User: How does a binder grip a surface where an exposed tryptophan lies among lysines, arginines and glutamines? It has to cover a greasy ring while accommodating charged and polar neighbours. My target is a histidine phosphatase family protein from Betaproteobacteria, and my design is a 94-residue minibinder.

Target: MELIFWRHADAEDAPPGGADAARALTGKGKKQARRMAAWLRKRLPEDARVLVSPAKRAQQTAWALTGRLETLTEVGTGAGPQAVLAAAGWPDGDGTVVVVGHQPTLGQAVALALTGKPGDWSMKKGAIWWLESRERGGAAVRVVVSPDLLK

Starting binder: DEEEEEKKLAKSIKKKIKKIKKEQKKFEKNEEDYDDDIKIVLKFKFKFVKEAEKMLNKGKLDEKELAMINLRLDIILDMLKDLLEEAEEEEEED

The two are predicted to dock like this:
Amino acid sequence: MELIFWRHADAEDAPPGGADAARALTGKGKKQARRMAAWLRKRLPEDARVLVSPAKRAQQTAWALTGRLETLTEVGTGAGPQAVLAAAGWPDGDGTVVVVGHQPTLGQAVALALTGKPGDWSMKKGAIWWLESRERGGAAVRVVVSPDLLK
Amino acid sequence: DEEEEEKKLAKSIKKKIKKIKKEQKKFEKNEEDYDDDIKIVLKFKFKFVKEAEKMLNKGKLDEKELAMINLRLDIILDMLKDLLEEAEEEEEED
């Protein structure tokens, strides 16, 4: 199977007393999400599943790509890396899955998928890691790309 | 109370749907002015508005479902606002 980890794009800070889940993308973040979404749309199969955090910033990011979103708390702000991989069906699931979520969880999930241990791997805002599981076990990195490298 | 909050939210959703439908008509008249990616995304979002209206008319949505619809309608309205502002800025530069 293929699994794409997609960190939400640049988001505003919560105002004093404001809820974290209500944080919206910045103008920069909207452009980042649109650019990455256009790149993905040319390369994803039509039947790709998109699993997205309930947070507004993740919803905004994912909805630049497709209208067919599955909202899961398992990929939300409080999620662990094991829960992210389980929700995606990694490594034994079928097809292509995109997970739109947050740091530090996504970097930990990438590390867990590639090395068997969670680590605090960094991801830029709006960036992806595209992994492929192998039939004999293990995983390959197909690409790591951030919005600033796309035009 | 919970019931009153749901009524307020449902009323707000109905107003947002009306506003988006008006903007959809403007978009459809000027469709050729937009990038292909923008057109694809707007089609998905307008389809969601139609489905949301159907769900609202059935009248059996709980608070969680209404909140998700409201969030997504806000995302659509924000996108339409951004597109309008970009068009106005281009006219001022000319």

Reply: All structures and outcomes here are computed predictions, so real binding may differ. The binder initially presents its second and third helices. Its Lys45, Phe48, Arg72, Ile75 and Ile76 surround target Trp63, while its Phe44 lies against the target loop around Thr66. Binder Asp37 forms a salt bridge with target Arg41, and binder Asp78 and Asp82 pair with target Lys30.

User: Would Phe44→Glu, Lys45→Ala and Leu83→Tyr make the binder better?

Reply: Probably, yes. The predicted gain is large, and this becomes the reference, the design that further swaps build on and are compared with. On helix 2, Glu44 replaces nonpolar packing with hydrogen bonds to target Thr66 and the Gly67 backbone, plus a salt bridge to Arg68. Ala45 still meets target Trp63, without lysine's positive charge. On helix 3, Tyr83 reaches target Arg34, where leucine had no steady contact. No swap can be credited alone.

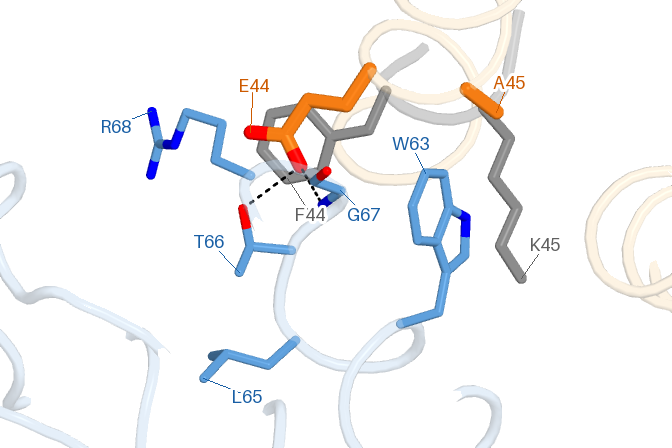
Phe44→Glu and Lys45→Ala near target Trp63 and Arg68, with old side chains gray, new ones orange and target residues blue. Throughout, dashed lines are the polar contacts of just the one model drawn; the text goes by what most predictions agree on, which may be fewer bonds.

User: Is it true that Ile38→Val, Asp82→Arg and Tyr83→Phe would leave binding unaffected?

Reply: No, predicted binding drops sharply. Binder position 82 loses its salt bridge to target Lys30 and puts a positive charge beside target Arg34, so repulsion is a plausible cause. Phe83 only grazes that arginine, and position 38 stays marginal.

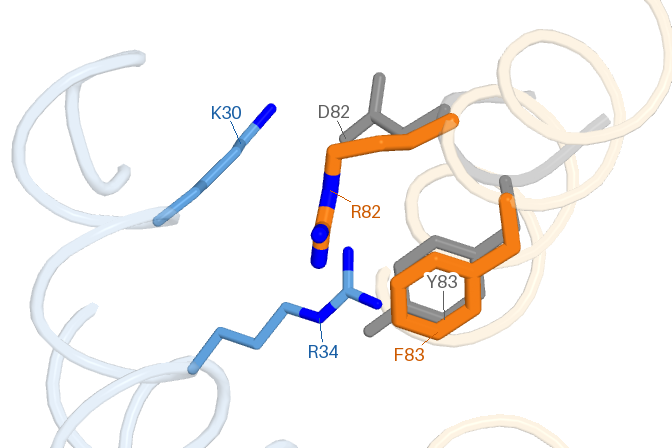
Asp82→Arg and Tyr83→Phe beside target Lys30 and Arg34.

User: Where does a variant with Ile40→Leu, Phe48→Leu and Ile76→Leu land relative to the reference?

Reply: Far below it, as modelled. Leu40 still meets target Arg41 and Leu48 still meets target Trp63, but Leu76 loses its hold on that ring. Hydrogen bonds from binder Glu44 to target Gly67 and binder Arg72 to target Gln59 also vanish. Shape seems to matter even among similarly greasy side chains.

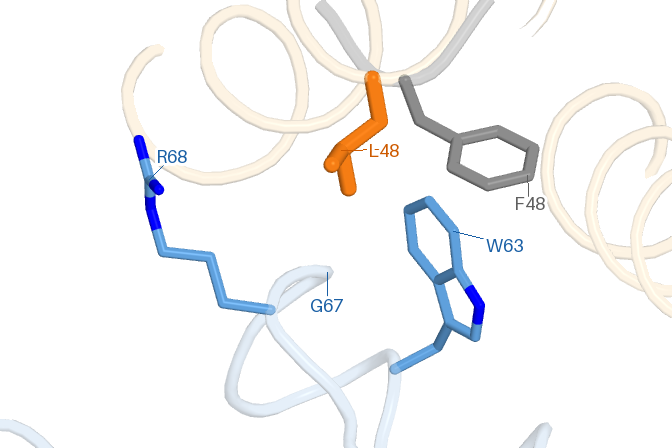
Phe48→Leu with target Trp63, Gly67 and Arg68.

User: Before I order Asp74→Glu and Asp82→Glu, do they hurt binding?

Reply: No, they are predicted to be essentially neutral, so the reference stays. On helix 3, the longer Glu74 gains a salt bridge to target Lys56, while Glu82 switches from target Lys30 to Arg34. Exposed ion pairs compete with water, which may explain why an added one brings no clear benefit.

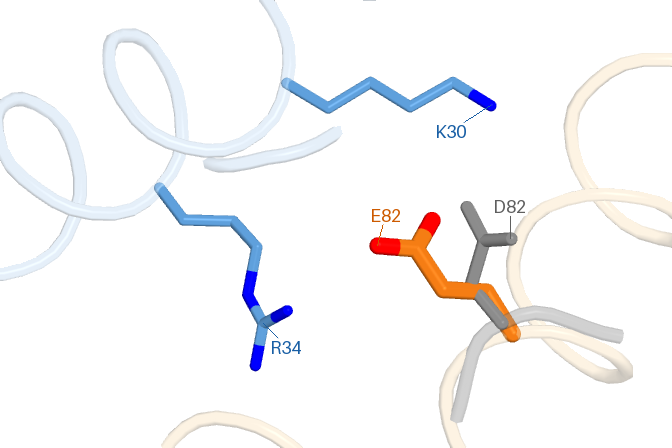
Asp82→Glu with target Lys30 and Arg34.

User: Would Glu44→Tyr with Arg72→His improve the binder?

Reply: Probably, yes. It is predicted to bind better and becomes the reference. Tyr44 gives up glutamate's polar bonds to lie along target Thr66, Gly67 and Arg68. On helix 3, His72 keeps the hydrogen bond to target Gln59, drops those to Thr71 and Leu69, and gains contact with Trp63. The rings' packing may outweigh the lost bonds, though this round cannot separate their contributions.

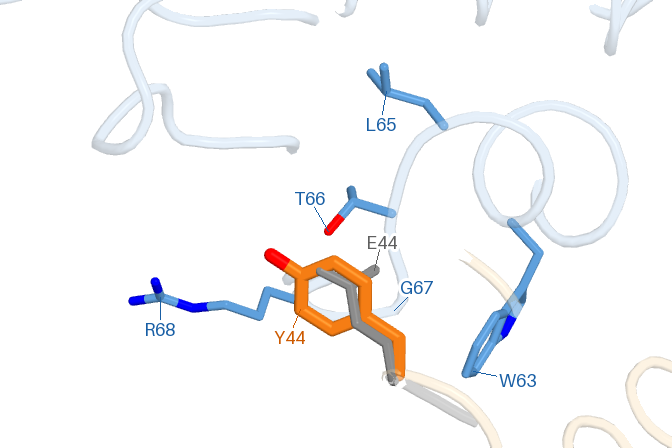
Glu44→Tyr beside target Trp63 and the stretch from Leu65 to Arg68.

User: Is binding unaffected by Val41→Leu and Phe48→His?

Reply: No, it is expected to fall steeply. Val41, on helix 2, only brushes target Arg41, Trp63 and Ala64. Leucine presses against Ala64, while binder Ile40 loses target Arg41 and binder Tyr44 loses part of the loop. His48 still meets target Trp63. The extra bulk at 41 may prop the helix away.

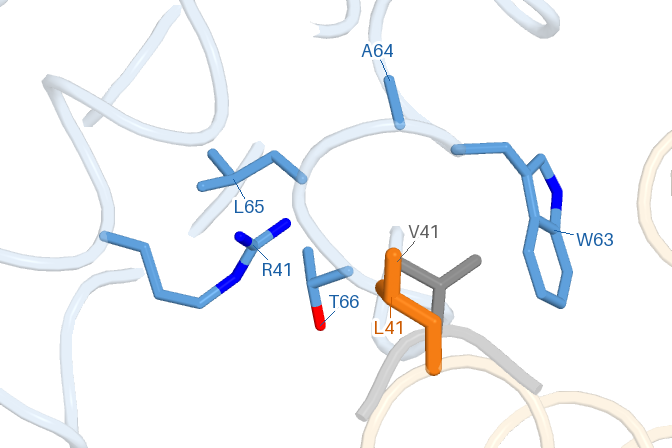
Val41→Leu among target Arg41, Trp63 and Ala64.

User: Where does Val41→Leu land when paired with Met68→Leu?

Reply: Far below the reference in the prediction. On helix 3, Leu68 firms up a faint contact with target Thr71. Leu41 again meets target Ala64, and binder Ile40 again parts from target Arg41, which supports the crowding explanation.

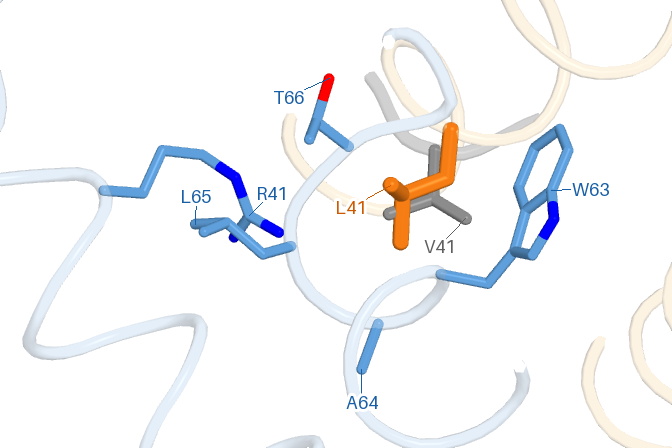
Val41→Leu near target Ala64, Leu65 and Thr66.

User: Before Val41→Leu with Asp82→Glu goes on the order sheet, does it hurt?

Reply: Yes, modelled binding suffers badly. Leu41 brings the same rearrangement, Glu82 turns to target Arg34, and binder Asp78 loses target Lys30. Because Glu82 is tolerated in an earlier pairing, suspicion falls on Leu41, though it is not tested alone.

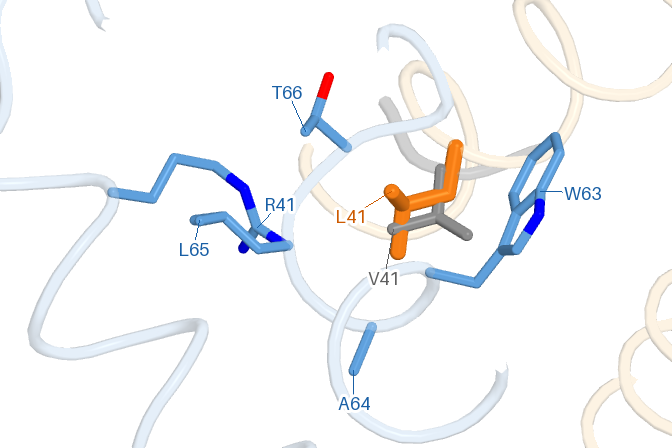
Val41→Leu facing target Arg41 and Ala64.

User: Would Asp37→Met, Ile38→Trp and His72→Tyr make it better?

Reply: Probably not; the prediction looks far worse. Met37, on helix 2, cannot keep the salt bridge to target Arg41. Trp38 merely skims target Arg34, as isoleucine does, and binder Tyr83 loses that residue. Tyr72 retains histidine's partners and adds a hydrogen bond to target Thr71, apparently too little to compensate.

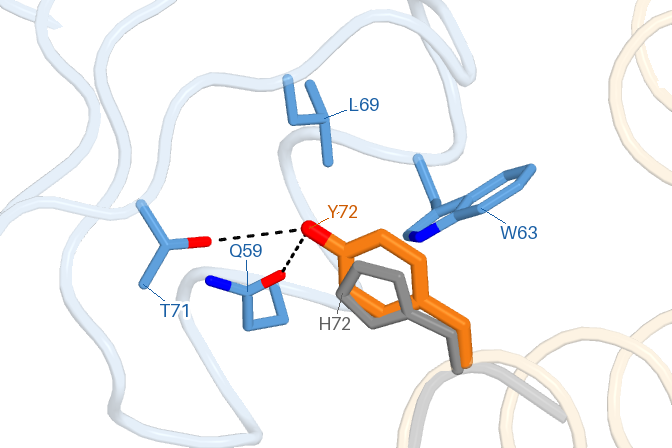
His72→Tyr with target Gln59, Trp63, Leu69 and Thr71.

User: Is it true that Tyr44→Phe and Ile76→Leu would leave binding unchanged?

Reply: No, computed binding drops. Phe44 covers the same target loop and Leu76 still touches target Trp63, so the contacts do not explain the loss. The missing hydroxyl or the altered branching could be responsible.

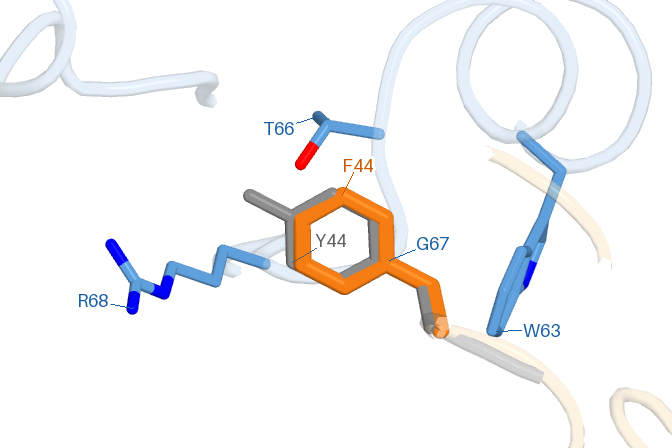
Tyr44→Phe alongside target Thr66, Gly67 and Arg68.

User: Where do Phe48→His, Asp74→Glu and Ile76→Val leave the design?

Reply: Below the reference, by prediction. His48 and Val76 both stay against target Trp63. His48 adds a hydrogen bond to the backbone of target Gly67, but binder Tyr44 loses that glycine, and Glu74 hardly reaches target Lys56. Smaller or more polar side chains may cover the tryptophan less well.

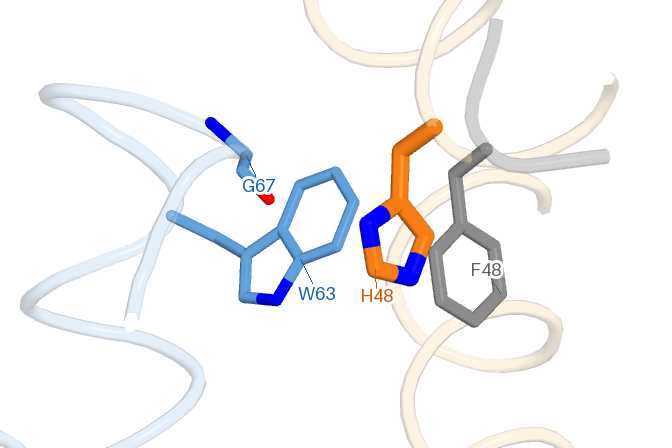
Phe48→His near target Trp63 and Gly67.

User: Before I order Asp37→Glu, Ile75→Val and Ile76→Leu, do they cost any binding?

Reply: Yes, a large loss is predicted. Glu37 keeps its bridge to target Arg41 and also touches Ala38, and Leu76 remains on target Trp63. The shorter Val75, on helix 3, holds target Gln60 and Trp63 but lets go of Gln59. A looser fit is plausible, although such modest changes hardly explain so large a drop.

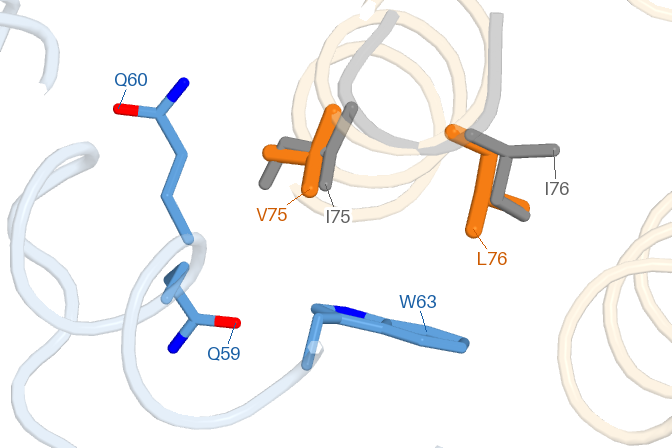
Ile75→Val and Ile76→Leu with target Gln59, Gln60 and Trp63.

User: Would Ile40→Glu, Val41→Tyr and Met79→Val help?

Reply: Probably not; predicted binding is far worse. The binder's placement is too uncertain to read new contacts. In the reference, Ile40 leans on target Arg41 and Met79, on helix 3, on target Trp63. Changing both while putting a large ring at 41 may spoil the fit.

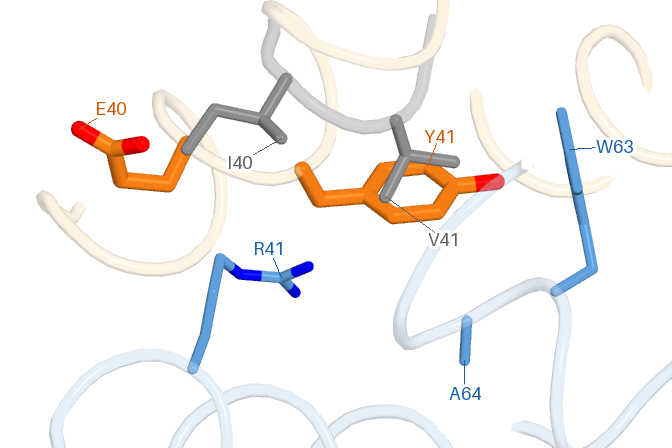
Val41→Tyr and Ile40→Glu with target Arg41, Trp63 and Ala64.

User: Would binding stay the same with Ile40→Tyr and Tyr83→Glu?

Reply: No, it is expected to weaken greatly. Tyr40 keeps contact with target Arg41, but binder Tyr44 slips off target Thr66. Glu83 exchanges ring packing against target Arg34 for a salt bridge. Matching charges evidently does not rescue this pair.

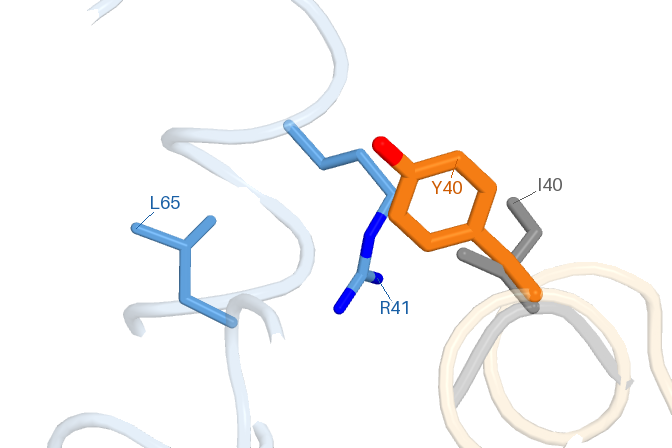
Ile40→Tyr beside target Arg41 and Leu65.

User: Where does Asp37→Glu with Ile40→Trp land?

Reply: Far below the reference, as computed. Glu37 leaves target Arg41 for Arg34. Trp40 spans target Arg41 and Thr66, and binder Tyr44 again loses that threonine. Large rings at 40 may interfere with how Tyr44 sits.

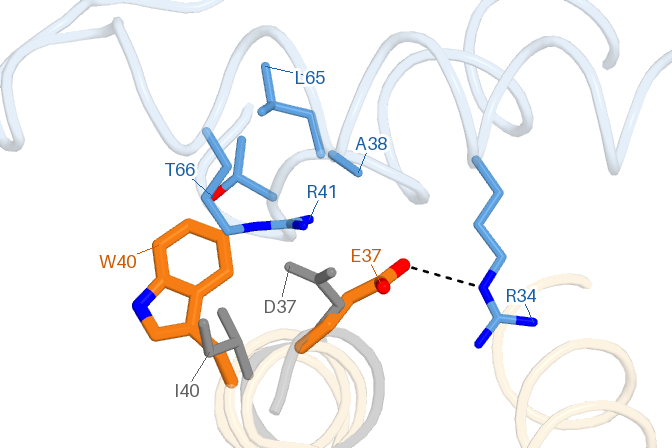
Asp37→Glu and Ile40→Trp with target Arg34, Arg41 and Thr66.

User: Before I list Ile40→Thr, Tyr44→Lys and Ala45→Pro for ordering, do they hurt?

Reply: Yes, predicted binding suffers severely. Thr40 scarcely reaches target Arg41, and Lys44 replaces loop packing with a positive charge near target Arg68. Pro45 touches target Trp63 more than alanine does, but proline lacks a backbone hydrogen bond donor and may disturb helix 2.

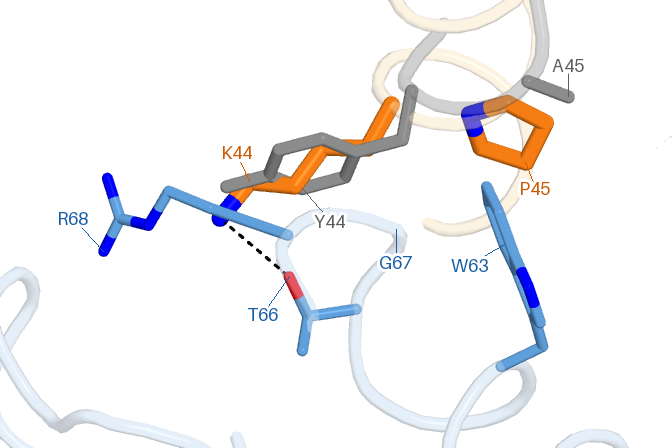
Tyr44→Lys and Ala45→Pro near target Trp63 and Arg68.

User: Would Asp78→Glu and Met79→Arg be an improvement?

Reply: Probably not; the modelled result is far worse. Glu78 preserves the salt bridge to target Lys30, but Arg79 keeps little of methionine's contact with target Trp63, and binder Tyr83 loses target Arg34. A charge probably suits this nonpolar spot poorly.

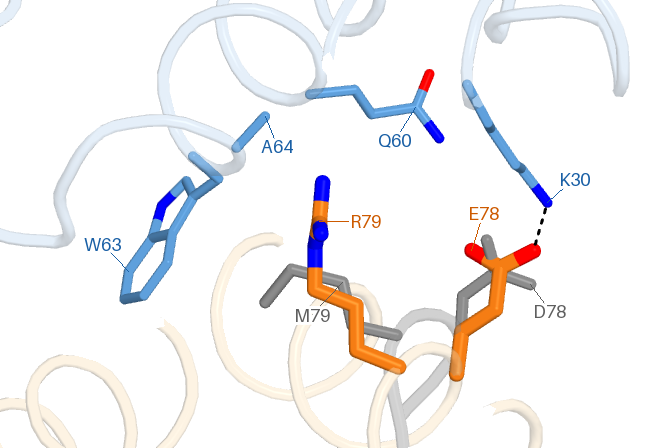
Asp78→Glu and Met79→Arg with target Lys30, Trp63 and Ala64.

User: Is it true that His72→Phe and Tyr83→Leu would make no difference?

Reply: No, predicted binding falls a long way. Phe72 rests against target Gln59 and Trp63 but cannot supply histidine's hydrogen bond. Leu83 only brushes target Arg34, where tyrosine offers a broad face. Either loss could matter.

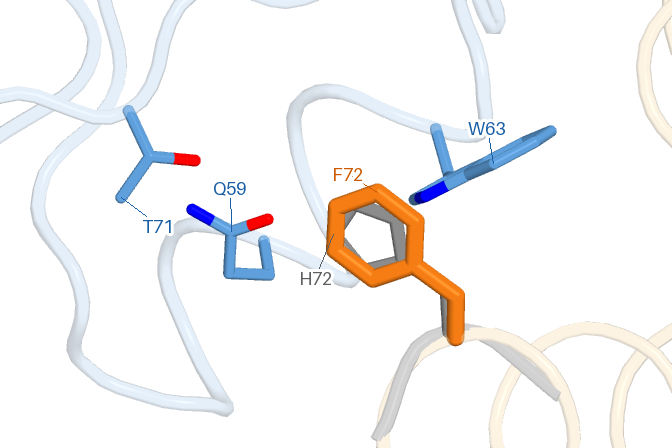
His72→Phe beside target Gln59, Trp63 and Thr71.

User: Which design comes out best overall?

Reply: The reference from round five, carrying Phe44→Tyr, Lys45→Ala, Arg72→His and Leu83→Tyr. It is predicted to bind far better than the start, with a confidently modelled interface.

Final binder: DEEEEEKKLAKSIKKKIKKIKKEQKKFEKNEEDYDDDIKIVLKYAFKFVKEAEKMLNKGKLDEKELAMINLHLDIILDMLKDYLEEAEEEEEED

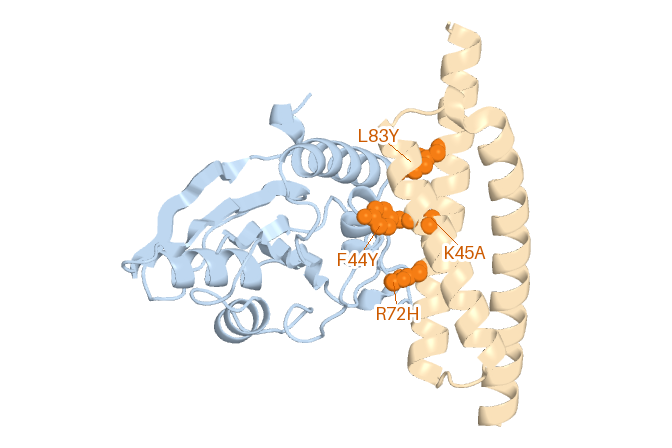
The final complex, with the target pale blue, the binder pale orange and side chains that differ from the start as orange spheres.

User: What does this target want from a binder?

Reply: The swaps come in groups, so each preference is an inference. The predictions favor nonpolar cover for target Trp63 from binder Phe48, Ile75, Ile76 and Met79, with His72 touching that ring while hydrogen bonding to target Gln59. They favor tyrosines at binder positions 44, along the target loop, and 83, against target Arg34. Helix 2 seems to fit best with Ile40, a compact Val41 and Ala45. Around this core, binder Asp37 pairs with target Arg41, Asp78 and Asp82 with target Lys30, and Glu86 with target Arg34.

The predictions discourage positive charges facing the target's arginines, extra bulk at binder 40 or 41, proline within helix 2, and shortening, reshaping or charging the nonpolar side chains around the tryptophan. An added salt bridge or hydrogen bond is not expected to make up for disturbed packing.